The target is a DUF2314 domain-containing protein from Pirellulaceae.

Target sequence: MDEAIAKAKKSVDKFIKILESGEGEDFAVKAPIKDGEKVEHFWITNIKFKDGKFIGRIGNDPGIVENVTINQKWTVGKEDISDWMFMRDDKIHGNFTMRPLLKTLPEAQAKQLRALLADP

Starting minibinder sequence: SRHTRRVRAKLRALIMKFAFHVNAGLENGRFGTAARELKIVEAEIKELIKEARDPKLKKEIENFLKLAQEFIAINEEMHRKQ

The two are predicted to dock like this:
Amino acid sequence: MDEAIAKAKKSVDKFIKILESGEGEDFAVKAPIKDGEKVEHFWITNIKFKDGKFIGRIGNDPGIVENVTINQKWTVGKEDISDWMFMRDDKIHGNFTMRPLLKTLPEAQAKQLRALLADP
Amino acid sequence: SRHTRRVRAKLRALIMKFAFHVNAGLENGRFGTAARELKIVEAEIKELIKEARDPKLKKEIENFLKLAQEFIAINEEMHRKQ
Repeated sequence: MDEAIAKAKKSVDKFIKILESGEGEDFAVKAPIKDGEKVEHFWITNIKFKDGKFIGRIGNDPGIVENVTINQKWTVGKEDISDWMFMRDDKIHGNFTMRPLLKTLPEAQAKQLRALLADP
Repeated sequence: SRHTRRVRAKLRALIMKFAFHVNAGLENGRFGTAARELKIVEAEIKELIKEARDPKLKKEIENFLKLAQEFIAINEEMHRKQ
């Protein structure tokens, strides 16, 4: 997991260039949200990048934290993301943090999910 | 066609939503929650199949439906093991 987050962080400037060019769809970043000692990662959707920050909306209902809701406006600095992804050519680009999670699945299902991801 | 492009855009959005819930279930161990959210996605996929006019696109959406159904089942199985 930590290696996947590091890969996402190292490539975030590349992601920003693609986002600003519009050469893809369904751009999202993943970020931790804290509520006291609780931490939950959310995909932030409908994003724009301005002044070093991604501005978008929380893409799913919380299950751990209680201080945010789905569709709530959220802003995260580019250095604070844990992942990024976008859709191009009917493949998911990025989503580096999915790949470690595939190892917890039976191989048949891992193969099916890997098929949705663009080649590394 | 404009209609086919609209259906493809909806399919891509559902693939992203599917990925969100699969990630969250695996990451947090909340497999029951993931299964419930994926059933909502499944219902949306079924409606999109009805909307599709192009046979190739309809087949693609049907294949995605099967994938979503498999992940609902695996999340339900993982939930039972907890």

All structures and outcomes described here are computed predictions, not measurements.

In the first mutant, Leu26Val is predicted to render the binder less sticky toward the target. Leu26, on the binder's first helix, rests against target Leu101 and Leu105, whereas the shorter valine reaches only Leu101. Elsewhere, binder Arg12 loses its salt bridge to target Asp90, and binder Val22 parts from target Leu113. Valine's branched shape may suit this hydrophobic patch poorly. The starting design remains the running best.

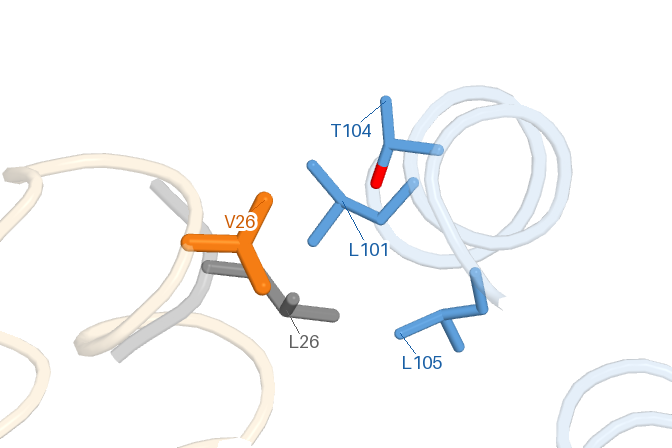
Leu26Val, with the old side chain in gray, the new one in orange, and target Leu101, Thr104 and Leu105 in blue. These views use one predicted model apiece and draw its polar contacts as dashes; a bond that most other predictions lack is treated as absent in the text.

If Val22Tyr goes ahead, the running best is expected to remain the better binder. Val22, also on the first helix, touches target Met98 and Leu113. Tyrosine keeps Leu113 but gives up Met98, which suggests that its large ring cannot settle where the compact valine sits.

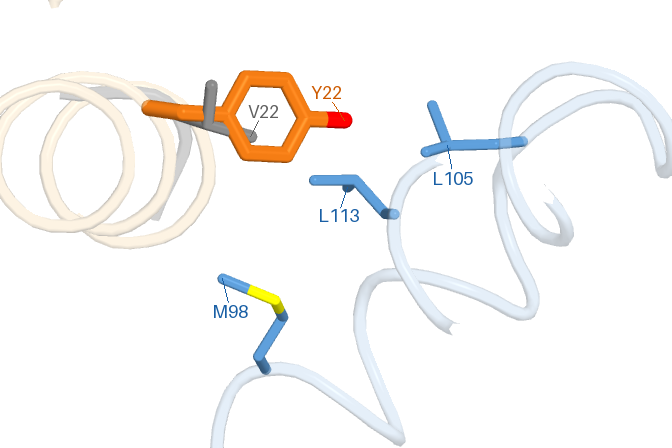
Val22Tyr beside target Met98, Leu105 and Leu113.

As far as binding the target goes, Asn28Leu is predicted to be neutral. Asn28, late in the first helix, only grazes target Ile64, while leucine makes fuller hydrophobic contact with it. Meanwhile, binder Arg12 loses its salt bridges to target Glu25 and Asp90, though it now leans on Glu25. The added nonpolar contact brings no net gain, and the replacement is not kept.

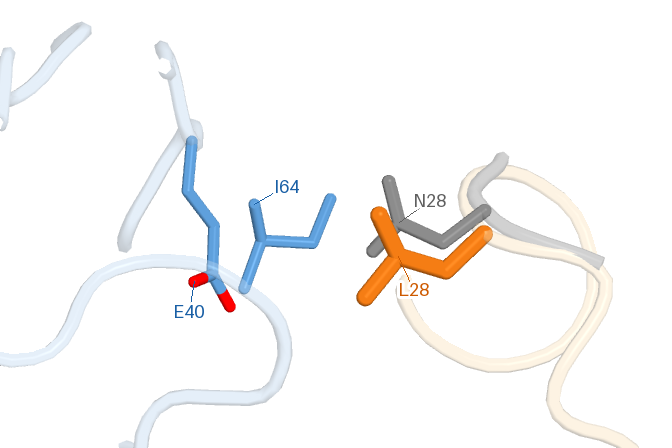
Asn28Leu with target Glu40 and Ile64.

In the next mutant, Leu67Phe lowers the binder's modelled affinity. From the third helix, Leu67 lies against target Gln112 and Leu116. Phenylalanine retains only Gln112, so the rigid ring, although larger, seems to follow this surface less well.

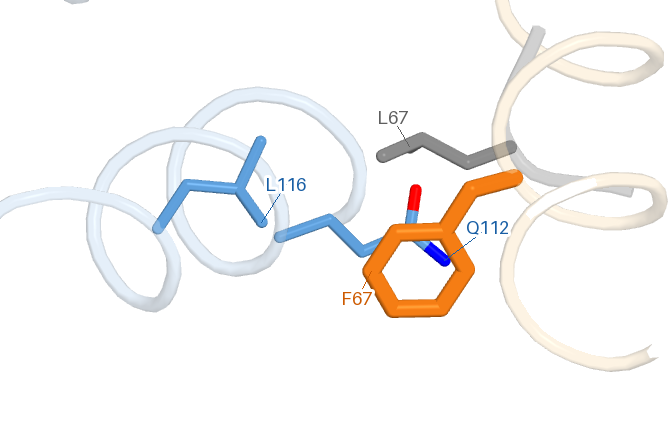
Leu67Phe near target Gln112 and Leu116.

With Glu27Lys in place, the mutant is expected to bind far less well than the running best. Glu27, on the first helix, forms a salt bridge with target Lys30 and touches target Leu101. With lysine, the binder cannot be placed reliably on the target. The likely cause is the charge reversal, which would turn attraction to Lys30 into repulsion.

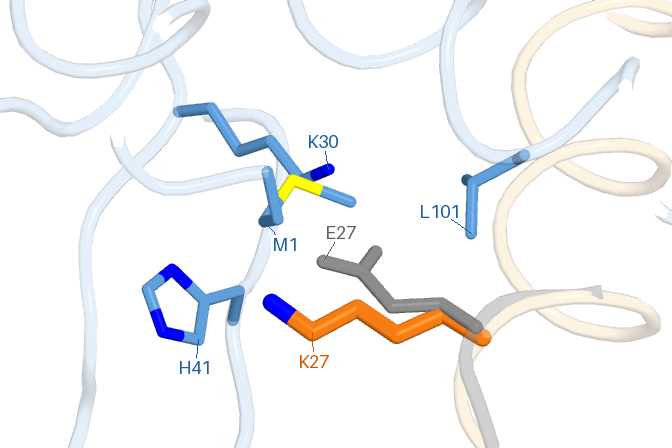
Glu27Lys with target Met1, Lys30, His41 and Leu101.

For predicted binding, Asn23Met is beneficial. Asn23, on the first helix, hydrogen-bonds to target Asn95 and touches target Met98. Methionine gives up the hydrogen bond but lies against both residues and reaches target Trp43. Binder Asn28 also gains a hydrogen bond to target Glu40, and binder Glu60 no longer sits near the like-charged target Asp90, although binder Ile15 and Val22 lose some hydrophobic contact. A flexible nonpolar chain appears to suit this largely hydrophobic site. This mutant becomes the running best.

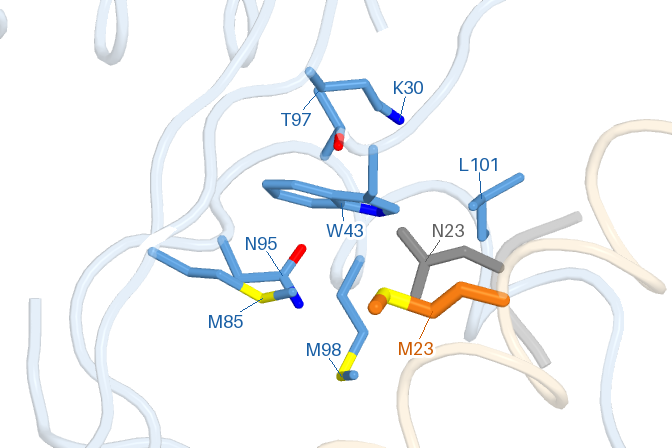
Asn23Met among target Trp43, Met85, Asn95, Met98 and Leu101.

On this background, Phe18Val is computed to make the binder less sticky. The ring of Phe18 extends from the first helix to target Leu113 and Leu116, while valine, probably too short, makes no consistent contact with the target. Binder Met16 also loses touch with target Ile92, and the hydrogen bond from binder Glu70 to target Gln112 disappears.

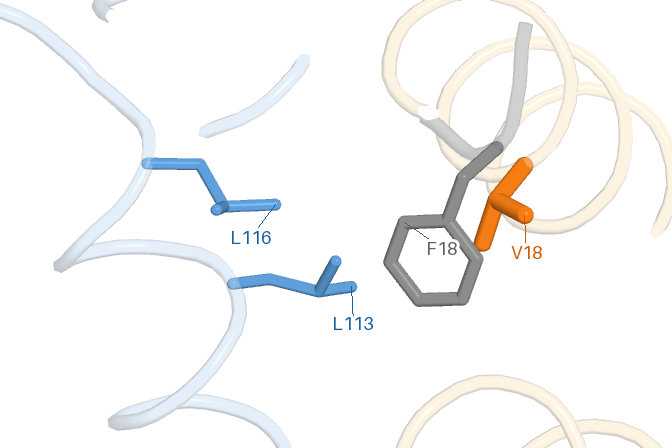
Phe18Val beside target Leu113 and Leu116.

If Met23Arg is made, the running best is predicted to be the better binder by far. Met23 nestles among target Trp43, Asn95 and Met98, but the arginine mutant yields no trustworthy bound arrangement. Presumably it costs too much to strip water from a charged group in such nonpolar surroundings.

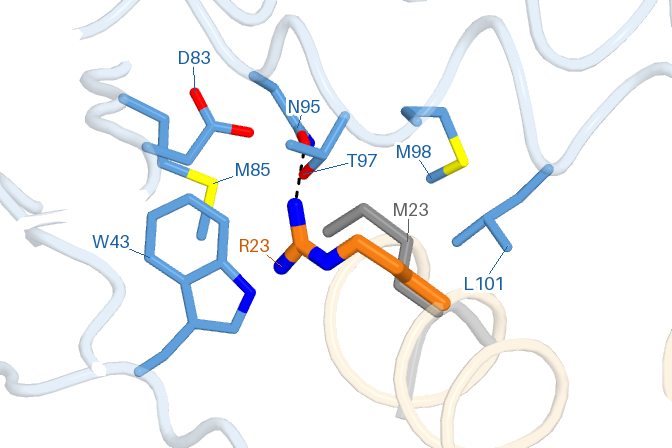
Met23Arg with target Trp43, Asp83, Asn95 and Met98.

Where modelled binding is concerned, Leu26Ile is strongly detrimental. Isoleucine touches target Leu101 and Leu105 just as leucine does, so the local contacts do not explain the drop. Farther away, binder Met23 parts from target Asn95, and binder Asn28 loses its hydrogen bond to target Glu40. Both isoleucine and valine branch next to the backbone, a shape that helices accommodate less readily and that may disturb the fit here.

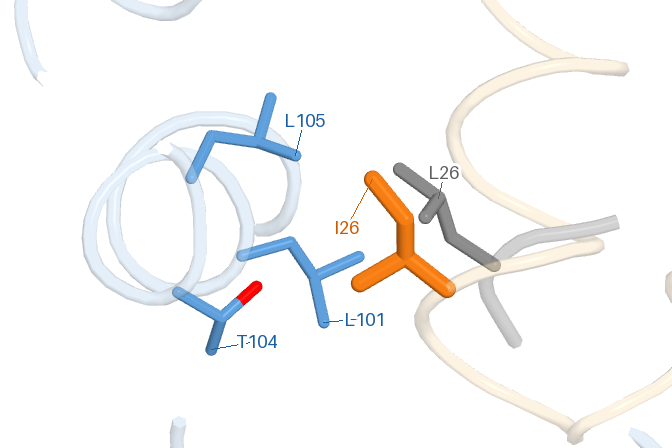
Leu26Ile near target Leu101, Thr104 and Leu105.

In another mutant, Ala19Glu is predicted to leave the binder much less sticky. Ala19, on the first helix, only brushes target Ile92 and Met98. Glutamate reaches target Met85 and hydrogen-bonds to target Asn95, but neighboring contacts rearrange: despite some gains, binder Met16, Phe18 and Met23 lose target Ile92, Leu116 and Asn95, respectively. The new hydrogen bond probably cannot repay crowding a charge into a hydrophobic space.

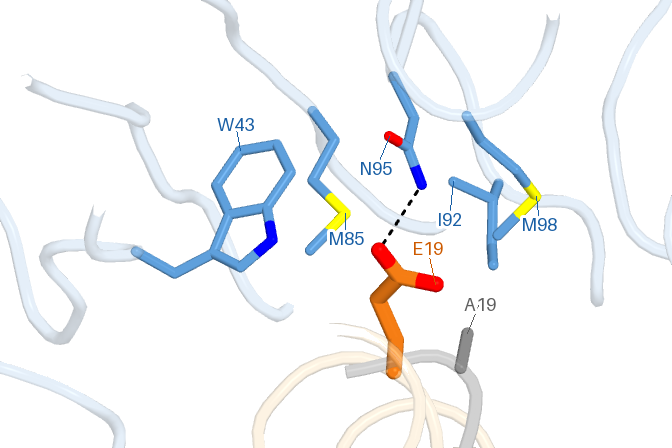
Ala19Glu among target Trp43, Met85, Ile92, Asn95 and Met98.

If Arg12Asn goes ahead, the running best is expected to be outperformed as a binder. Arg12, on the first helix, forms salt bridges with target Glu25 and Asp90 and lies along target Met87. Asparagine keeps the Met87 contact and hydrogen-bonds to Asp90, while binder Glu70 gains a hydrogen bond to target Gln109. Exposed salt bridges often contribute little, and a shorter side chain may sacrifice less freedom on binding. The replacement joins Asn23Met in the running best.

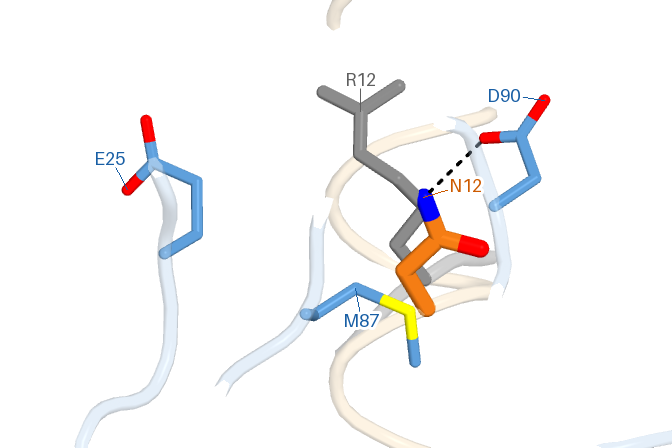
Arg12Asn with target Glu25, Met87 and Asp90.

In terms of computed affinity, Met23Leu is neutral. In the running best, Met23 touches target Trp43, Asn95, Met98 and Leu101. Leucine keeps only Met98 and Leu101, which suggests that an aliphatic chain filling this part of the site is enough. Methionine stays.

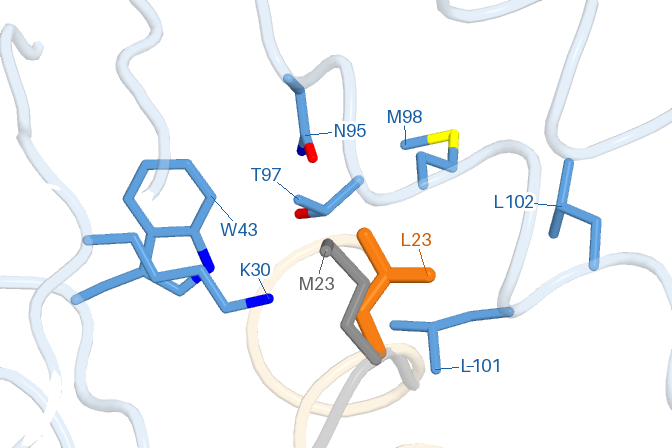
Met23Leu among target Trp43, Asn95, Met98 and Leu101.

In the next mutant, Phe18Tyr is predicted to weaken the binder's grip greatly. Either ring contacts target Leu113 and Leu116. Binder Val22 regains target Leu113, and binder Glu70 loses its hydrogen bond to target Gln109. These shifts hardly account for so large an effect, though the added hydroxyl may be poorly accommodated beside the target's leucines.

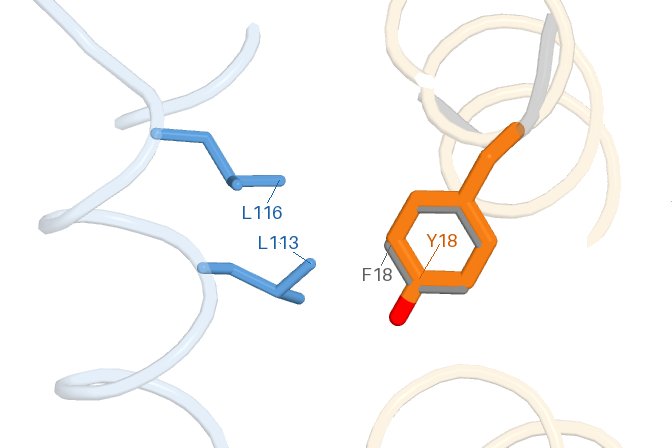
Phe18Tyr beside target Leu113 and Leu116.

Once Phe20Ile is made, the mutant is expected to bind better than the running best. Phe20, on the first helix, covers target Trp43, Thr45 and Met85. Isoleucine lets go of Thr45, but binder His21 and Ala24 now meet target Asn60, and binder Asn28 meets target Gly63. The smaller hydrophobic side chain may let the helix settle closer to that target loop. This replacement is carried forward.

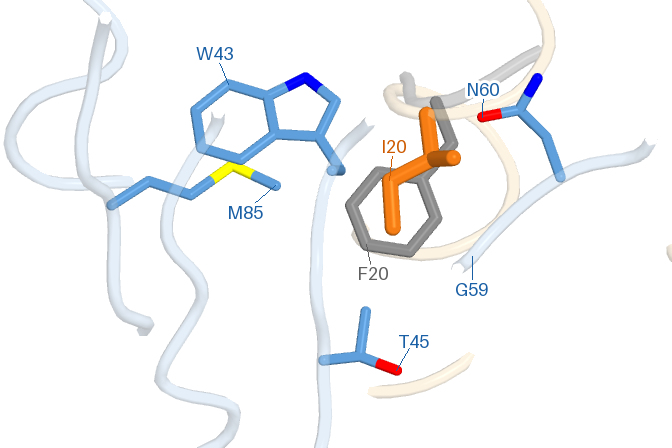
Phe20Ile with target Trp43, Thr45, Gly59, Asn60 and Met85.

As far as predicted binding goes, Phe71Met makes little difference. From the third helix, either side chain reaches target Leu105, Gln109 and Leu113, so methionine seems an adequate stand-in for the ring. Changes elsewhere may cancel: for example, binder Ile20 gains a backbone hydrogen bond to target Asn60, while binder Phe18 loses target Leu116. Phenylalanine is retained.

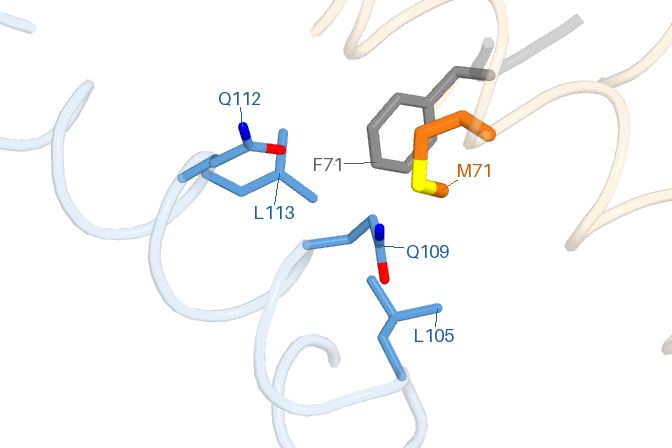
Phe71Met near target Leu105, Gln109, Gln112 and Leu113.

In a further mutant, Met23Phe is modelled as making the binder less sticky. The ring keeps target Met98 and Leu101 but exchanges Trp43 and Asn95 for Leu102 and Leu113. Leucine gives up the same contacts without penalty, so the bulk and rigidity of the ring are the likelier problem.

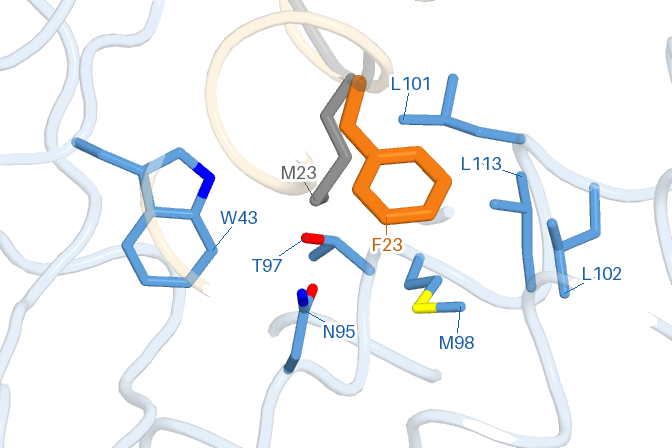
Met23Phe among target Trp43, Asn95, Met98, Leu101, Leu102 and Leu113.

If Ala13Lys goes ahead, the running best is expected to be roughly matched as a binder. Ala13, on the first helix, scarcely reaches target Asp26, whereas lysine forms a salt bridge with it. Competition from water and the cost of ordering a long side chain may offset that attraction. Alanine stays.

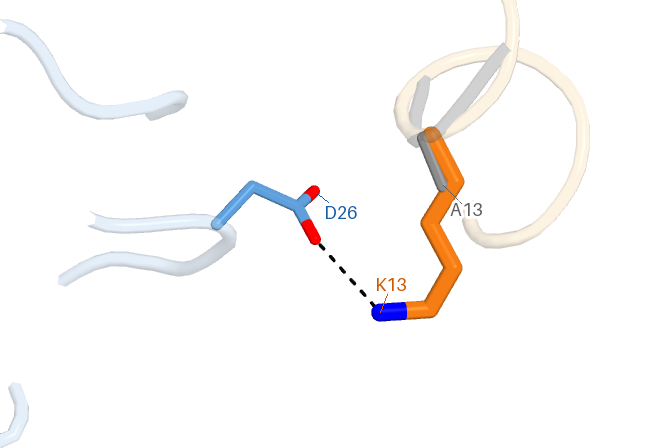
Ala13Lys beside target Asp26.

The best design overall combines Arg12Asn, Phe20Ile and Asn23Met, and is predicted to bind far better than the starting design.

Final sequence: SRHTRRVRAKLNALIMKFAIHVMAGLENGRFGTAARELKIVEAEIKELIKEARDPKLKKEIENFLKLAQEFIAINEEMHRKQ

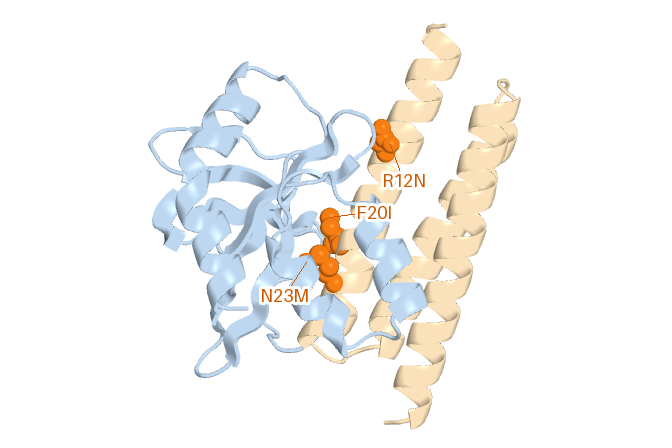
The final complex, with the target in pale blue, the binder in pale orange, and the side chains introduced by Arg12Asn, Phe20Ile and Asn23Met as orange spheres.

Against this target, the predictions favor a binder whose first helix presents carefully sized hydrophobic side chains. Position 23 does best with methionine or leucine against target Met98 and Leu101, and position 20 prefers isoleucine to phenylalanine against target Trp43 and Met85. Binder Phe18 suits target Leu113 and Leu116, binder Leu26 suits target Leu101 and Leu105, and binder Ile15 and Met16, which are not varied here, cover target Met87. The third helix adds support through leucine at 67 and phenylalanine or methionine at 71.

Among polar contacts, the predictions favor keeping binder Glu27 opposite target Lys30, and asparagine over arginine at binder position 12, beside target Asp90. They disfavor lysine at binder position 27, glutamate at 19, arginine at 23, aromatic rings at 22, 23 or 67, branching next to the backbone at 26, and either shortening Phe18 or giving it a hydroxyl. An extra salt bridge or hydrophobic contact does not by itself raise predicted affinity, so each side chain is best judged together with what happens to its neighbors.